The target was a ClpX-type ZB domain-containing protein, possibly just one domain of it.

Target sequence: MKTNNEEGCGLCNATWGEYHRDIEGEDMFFCCNICADIFQNMVEEVKKRTGWNTIDRVELHGNYSSGRECTAYSGSNQFKYYFRTYGDGRMMKFEER

Starting binder sequence: LDPELRKILRIYESGNLKAAIKLMLRWLEENPPFFAEIFQKHIKKAAEKGDRKKMEKIILHFIGMFMDN

Co-folded model of the target and the binder:
């Protein structure tokens, strides 16, 4: 899956680290397993709410403290949302926009 | 922003990178989602190469993860 974090970690855009995970059939770079887990949980929530079989791209803006304003794309469809996790990575808030 | 993170940032800005790293590691040990081991791993790798610019990039990135804008 593609993101607007083109040079770094799929979630936080850090350019350091060595972690990789398969997400939506694509090998994605993350700075660490924590960011990868959170990203994967977000993807699963989007799929659950939209009923989409695949997600092609997500644009993310924000951080751990403020939460993230996002747009997910599947073909010509888009889904705008906000999400924020608890300190342990569980979904605290997920709101369609 | 957590008041301790503001303090760590001020210590970094004063030029004391070593103290800022030490305090940042302690903060990460005590605060979810507990990035301490990941932070320490990458700080050590940069320090072994003498790459101060990378060390600065790392600490500022971790502080930024928790700053409200």
């Amino acid at each position: 899956m593609k993101t607007n974090n083109e040079e770094g970690c799929g979630l936080c855009n850090a350019t350091w680290g060595e972690y990789h995970r398969d997400i939506e059939g694509e090998d994605m770079f993350f700075c660490c397993n924590i960011c990868a887990d959170i990203f994967q949980n977000m993807v699963e929530e989007v799929k659950k709410r939209t009923g989409w079989n695949t997600i092609d791209r997500v644009e993310l803006h924000g951080n751990y403290s403020s939460g993230r304003e996002c747009t997910a794309y599947s073909g010509s469809n888009q889904f705008k949302y906000y999400f924020r996790t608890y300190g342990d990575g569980r979904m605290m808030k997920f709101e369609e926009r | 922003l957590d008041p301790e993170l503001r303090k760590i940032l001020r210590i970094y800005e004063s030029g004391n990178l070593k103290a800022a790293i030490k305090l940042m590691l302690r903060w990460l040990e005590e605060n979810p989602p507990f990035f301490a081991e990941i932070f320490q791993k990458h700080i050590k790798k940069a320090a072994e190469k003498g790459d101060r610019k990378k060390m600065e990039k790392i600490i500022l990135h971790f502080i930024g993860m928790f700053m409200d804008n």

All structures here were predicted, and every effect on binding was judged from those models rather than measured.

The first mutant was D68Y, in the binder's tail, where Asp68 hydrogen-bonded to the target's Ser65. Predicted affinity was lower, and we kept the starting design. The mutant could not be placed on the target with confidence, so we can only suspect that a bulky ring suited this polar contact poorly.

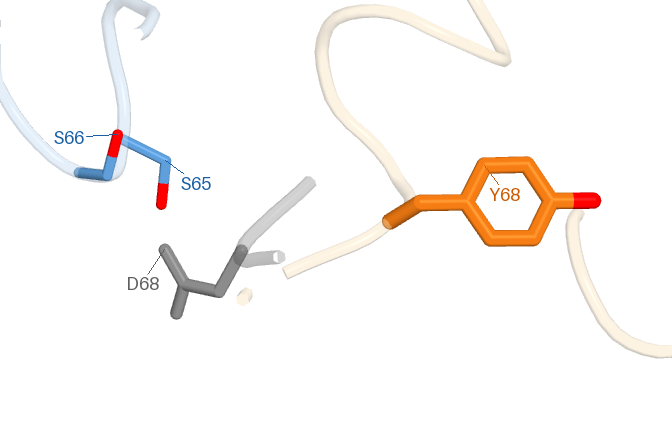
D68Y laid onto the earlier design's pose near Ser65 and Ser66, with the old side chain gray, the new one orange and target residues blue. In every panel, a dashed line is a polar contact in that particular model; the discussion ignores those that don't recur across predictions.

Next came P32E+K57E+M65E. The binder's Pro32, in a loop, and Lys57, in helix 4, had no steady contacts. Met65, also in helix 4, lay against the target's Cys12 and Tyr64, with a backbone hydrogen bond to the latter. Predicted affinity was higher, and this became the running best. Glu32 packed against and hydrogen-bonded to the target's Tyr64, while Glu57 grazed its Thr15 and Trp16. Glu65 rested on the target's Asn63, hydrogen-bonded to the backbone of Tyr64 and Ser65, and formed a salt bridge with Arg68. The binder's Gly64 and Asn69 added backbone hydrogen bonds. This polar network probably helped, though the credit could not be divided among the mutations.

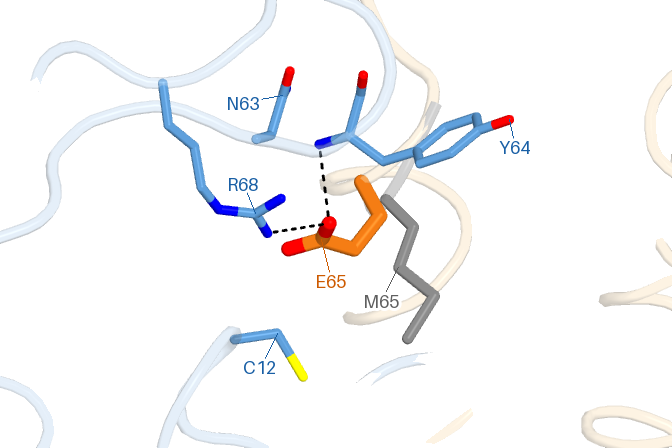
M65E beside the target's Cys12, Asn63, Tyr64 and Arg68.

E57Q took the charge off the binder's Glu57, which only brushed the target's Thr15 and Trp16. Predicted affinity was essentially unchanged, so Glu57 stayed. Glutamine made the same faint contacts, and the binder's Asp68 switched its hydrogen bond from the target's Ser65 to Ser66. A negative charge seemed dispensable at position 57.

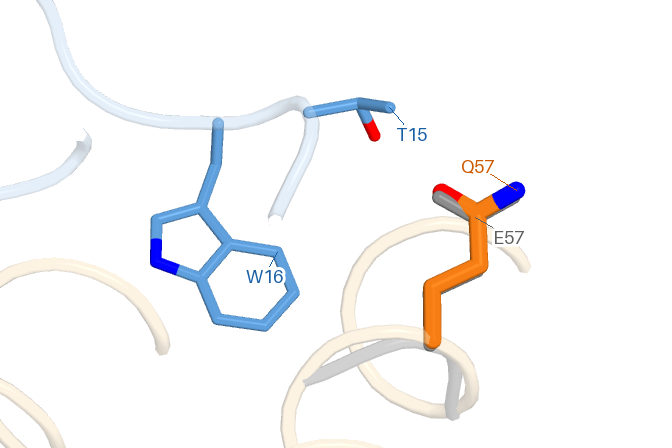
E57Q with the target's Thr15 and Trp16.

In helix 3, F34L replaced a phenylalanine lying against the target's loop residues Gly87 and Asp88. This mutant had higher predicted affinity and took over as the running best. Leucine touched only Asp88. Perhaps a smaller side chain sat more comfortably against that loop, but the contacts alone did not explain the gain.

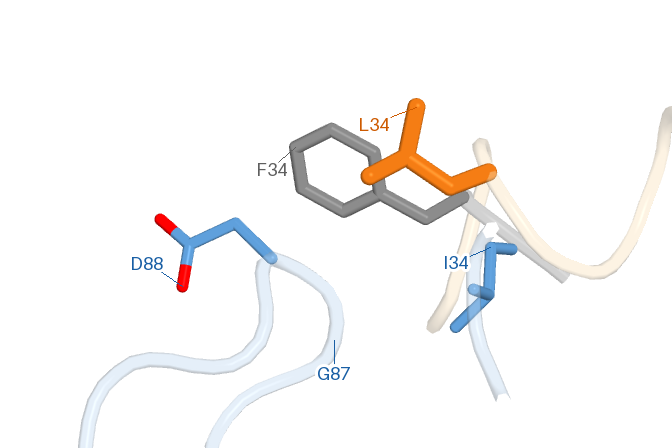
F34L near the target's Ile34, Gly87 and Asp88.

I58S changed a helix 4 isoleucine that packed against the target's Trp16. Predicted affinity came out lower, and we retained Ile58. Serine hardly reached the tryptophan. A broad indole ring favors nonpolar neighbors, and a short, polar side chain probably left it less well covered.

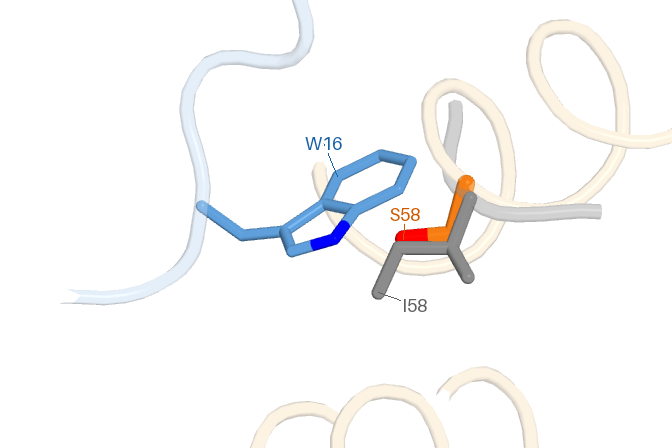
I58S facing the target's Trp16.

E65Y took us to the binder's Glu65, with its contacts to the target's Asn63, Tyr64 and Ser65 and its salt bridge to Arg68. Predicted affinity was far lower, so the glutamate remained. Tyrosine packed against the target's Cys12, Cys35 and Tyr64, but the hydrogen bonds and salt bridge were gone. The new packing apparently could not make up for them.

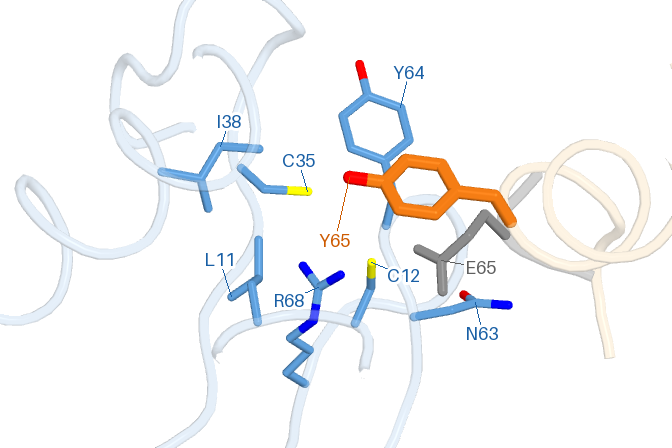
E65Y among target residues including Cys12, Cys35, Asn63, Tyr64 and Arg68.

With F62I, we turned to another helix 4 residue resting on the target's Trp16. There was no appreciable change in predicted affinity, and Phe62 was kept. Isoleucine made no steady contact, while the binder's Glu65 and Met67 picked up contacts around the target's Tyr64 and Ser65. Either those compensated or the phenylalanine had contributed little.

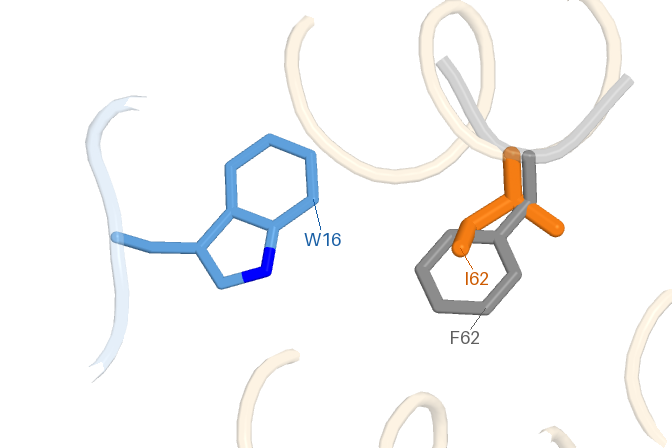
F62I and the target's Trp16.

E65A cut the binder's Glu65, the partner of the target's Asn63, Tyr64, Ser65 and Arg68, down to a methyl group. The result was much lower predicted affinity, and the running best stood. Alanine touched the target's Tyr64 and kept the backbone hydrogen bond to it, but the salt bridge vanished, the binder shifted, and its Glu32 lost hold of Tyr64. The glutamate side chain seemed to help position the whole binder.

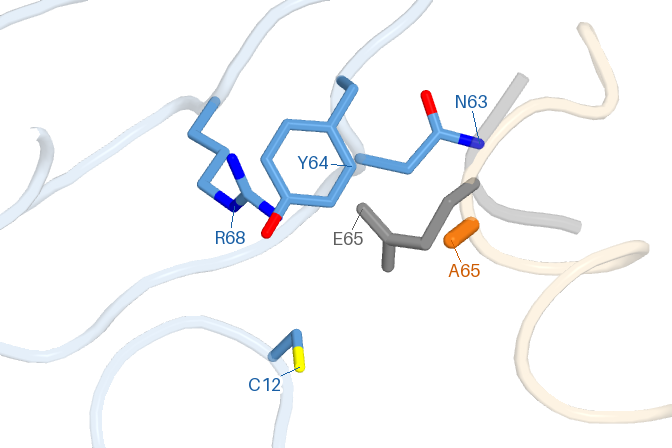
E65A with the target's Cys12, Asn63, Tyr64 and Arg68.

Back in helix 3, I38F enlarged an isoleucine that sat against the target's Cys32. Predicted affinity was lower, leaving Ile38 in place. The ring reached the target's Cys31 as well as Cys32, and the binder's Leu34 now touched the target's Gly87. Despite that extra contact, phenylalanine may have been too bulky for a comfortable fit.

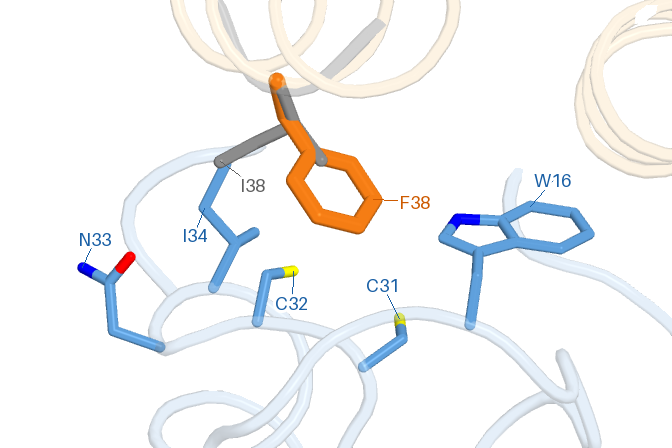
I38F beside the target's Trp16, Cys31, Cys32, Asn33 and Ile34.

K54R exchanged one positive residue for another in helix 4, where Lys54 just skimmed the target's Thr15. Higher predicted affinity made this the running best. Arginine lightly touched both Thr15 and Trp16 on the target. Its flat, charged guanidinium group can associate favorably with an indole ring, although such faint contacts made that a tentative explanation.

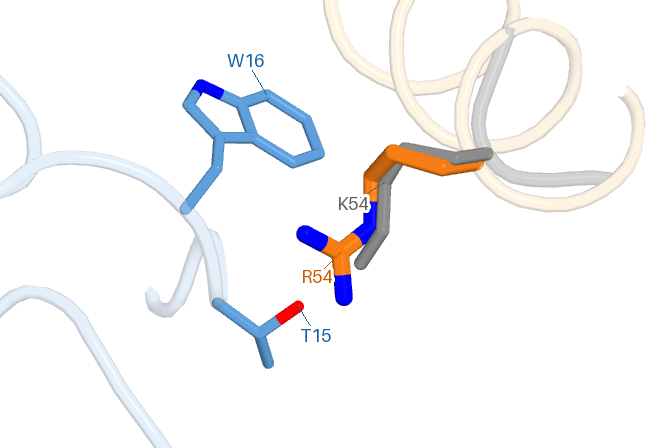
K54R near the target's Thr15 and Trp16.

H42Y swapped rings in helix 3, where His42 leaned on the target's Trp16. Predicted affinity stayed about level, and we continued with histidine. Tyrosine kept the contact with Trp16 and also reached the target's Gly17. Either ring appeared adequate here.

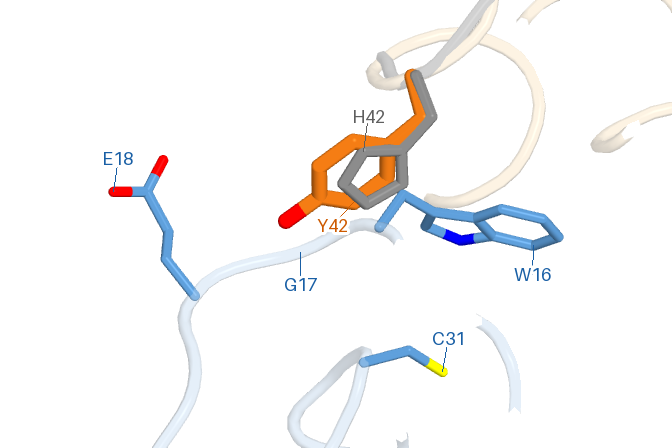
H42Y with the target's Trp16, Gly17, Glu18 and Cys31.

F35N altered the helix 3 phenylalanine that packed against the target's Ile34 and Tyr64. Predicted affinity was far lower, and Phe35 stayed. No reliable binding arrangement emerged, so there were no new contacts to interpret. A small polar amide was probably a poor substitute for a ring against those largely nonpolar side chains.

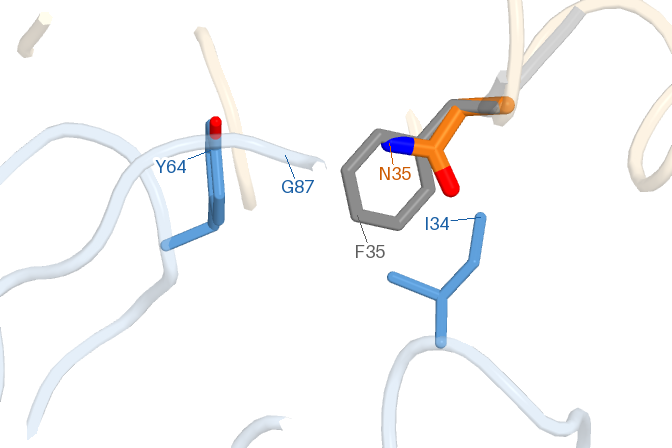
F35N laid onto the earlier design's pose, with the target's Ile34, Tyr64 and Gly87.

E57K restored the original lysine in place of the binder's Glu57, at the fringe of the target's Thr15 and Trp16. The mutant showed lower predicted affinity and was set aside. Lysine grazed the same residues, so contacts did not account for the difference. Since neutral glutamine had been tolerated, the positive charge may have been the problem, perhaps because the binder's Arg54 lay about one helical turn away.

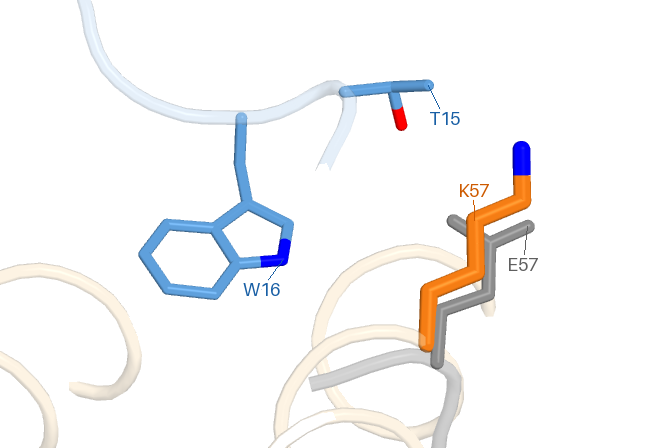
E57K alongside the target's Thr15 and Trp16.

E65D shortened the binder's Glu65, which engaged the target's Asn63, Tyr64, Ser65 and Arg68, while preserving its charge. Predicted affinity was much lower, and Glu65 was retained. Aspartate hydrogen-bonded only with the target's Ser65 and made no salt bridge. The binder's Phe66 and Met67 lost backbone hydrogen bonds, although its His42 gained a bond to the backbone of the target's Cys31. Taken with tyrosine and alanine, this suggested that the site needed both glutamate's charge and its reach.

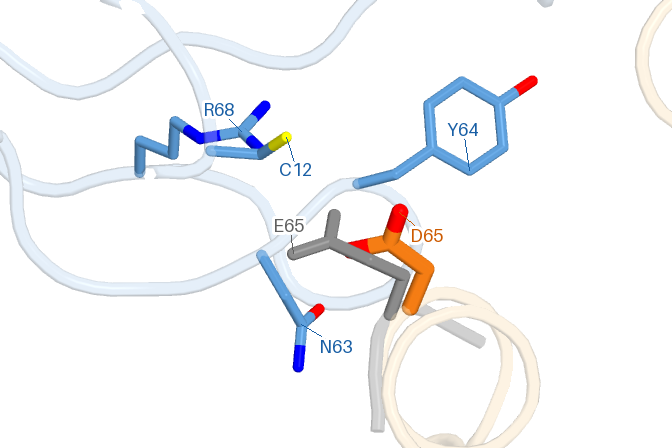
E65D near the target's Cys12, Asn63, Tyr64 and Arg68.

In the tail, M67S replaced a methionine whose backbone hydrogen-bonded to the target's Asn63. Predicted affinity was higher, giving us a new running best. Ser67 kept that bond and added a backbone hydrogen bond to the target's Ser66. Elsewhere, the binder's Glu57 settled against the target's Trp16 as Phe62 left it, and Phe66 lost its bond to the target's Ser65. A small polar residue may have let the tail lie more comfortably along this polar loop.

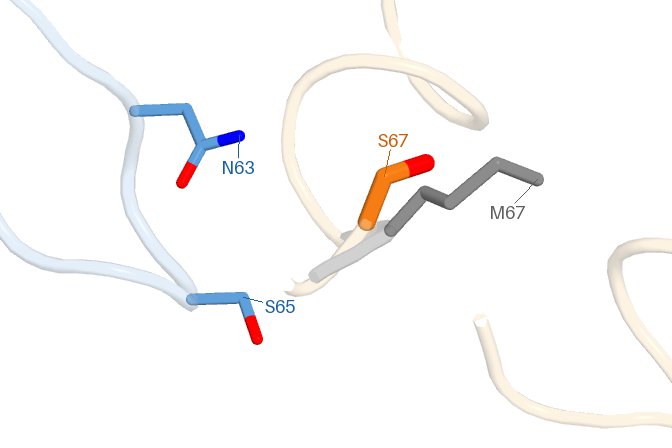
M67S with the target's Asn63 and Ser65.

R54Y put an aromatic ring in place of the binder's Arg54, which by then packed against the target's Trp16. This gave far lower predicted affinity, so arginine stayed. Tyrosine also packed against Trp16, and the binder's Phe62 regained contact with that tryptophan while Glu57 lost it. Touching Trp16 was apparently not enough. Arginine had also outperformed lysine, so its combination of charge and shape may have mattered.

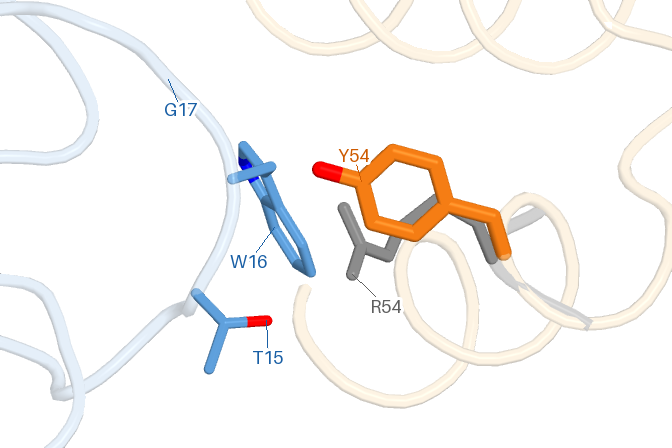
R54Y beside the target's Thr15, Trp16 and Gly17.

I38V trimmed the binder's Ile38, then resting on the target's Cys32 and Ile34. Predicted affinity was much the same, and we kept isoleucine. Valine preserved both contacts, and the binder's Leu34 reached the target's Gly87. This spot seemed to accept a compact, branched side chain more readily than the phenylalanine tried earlier.

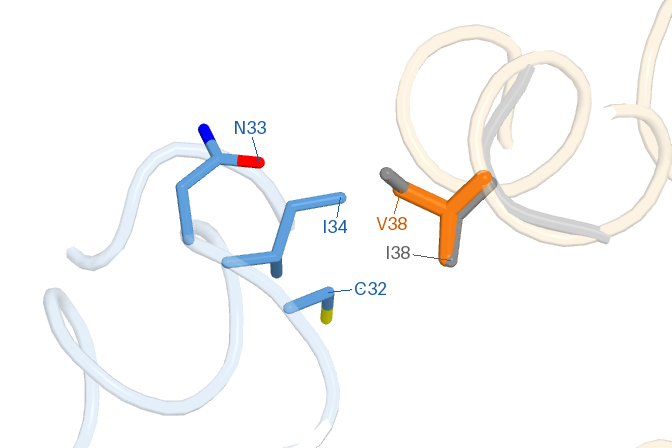
I38V against the target's Cys32, Asn33 and Ile34.

F39R+H61N+D68P touched three parts of the binder. Phe39 in helix 3 had no steady contact, His61 in helix 4 packed against the target's Cys12, Ala14 and Trp16, and Asp68 hydrogen-bonded to the target's Ser65. Predicted affinity was far lower, and none was carried forward. Arg39 reached the target's Trp16, Asn61 retained only Trp16, and Pro68 merely brushed Ser65 and Ser66. The binder's Ser67 lost its bond to the target's Ser66, although Glu57 and Glu65 gained contacts. Reduced packing and a loosened tail were plausible causes, but no single mutation could be blamed.

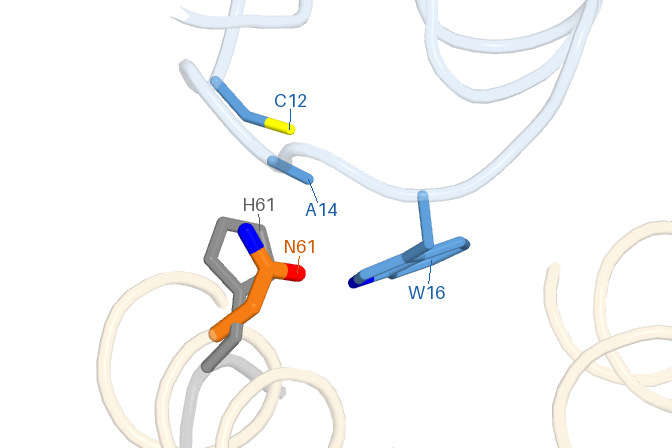
H61N with the target's Cys12, Ala14 and Trp16.

E32R+H42Y+E57G changed the binder's Glu32, which packed against and hydrogen-bonded to the target's Tyr64, along with His42 and Glu57, both on the target's Trp16. Much lower predicted affinity left the running best unchanged. Arg32 only grazed the target's Ser65, Tyr42 lay on Trp16 and Gly17, and Gly57 had no steady partner. New contacts elsewhere included a salt bridge from the binder's Lys41 to the target's Glu18. Because H42Y alone had been neutral, suspicion fell on the lost Tyr64 contact, on glycine's tendency to destabilize helices, or on both.

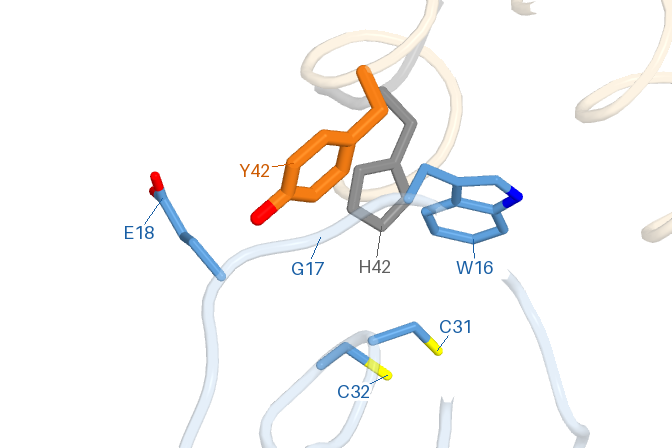
H42Y near the target's Trp16, Gly17, Glu18, Cys31 and Cys32.

The best design overall was therefore the one carrying P32E+F34L+K54R+K57E+M65E+M67S. Its interface was modelled with confidence, and its predicted affinity was far higher than that of the starting binder.

Final binder sequence: LDPELRKILRIYESGNLKAAIKLMLRWLEENEPLFAEIFQKHIKKAAEKGDRKRMEEIILHFIGEFSDN

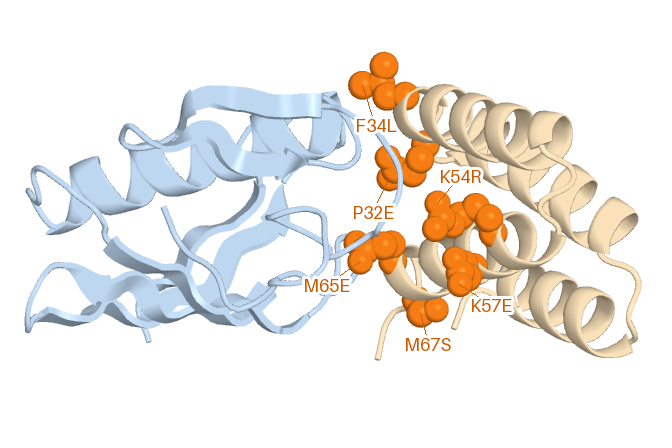
The final complex, with the target pale blue, the binder pale orange and the side chains that differ from the start as orange spheres.

So what did this target want? Along its Asn63 to Arg68 stretch, the predictions favored polar partners, above all glutamate at binder position 65, long enough to reach the target's Arg68. Tyrosine, alanine and aspartate were all poor substitutes. In the binder's tail, they favored serine at 67 and aspartate over tyrosine at 68. The binder's Glu32 also engaged the target's Tyr64, though its contribution was never isolated.

Against the target's Cys32, Ile34 and Tyr64, the predictions favored nonpolar side chains of suitable size: phenylalanine rather than asparagine at binder position 35, and isoleucine or valine rather than phenylalanine at 38. Beside the target's Asp88, leucine was preferred to phenylalanine at binder position 34.

Around the target's Trp16, they favored the binder's Arg54, nonpolar Ile58, either histidine or tyrosine at 42, and glutamate or glutamine at 57, while 62 tolerated isoleucine. The binder's His61, and the salt bridge from its Lys45 to the target's Glu18, belonged to this face too but were never tested alone. The changes to avoid here, by these predictions, were tyrosine at 54, lysine at 57 and serine at 58.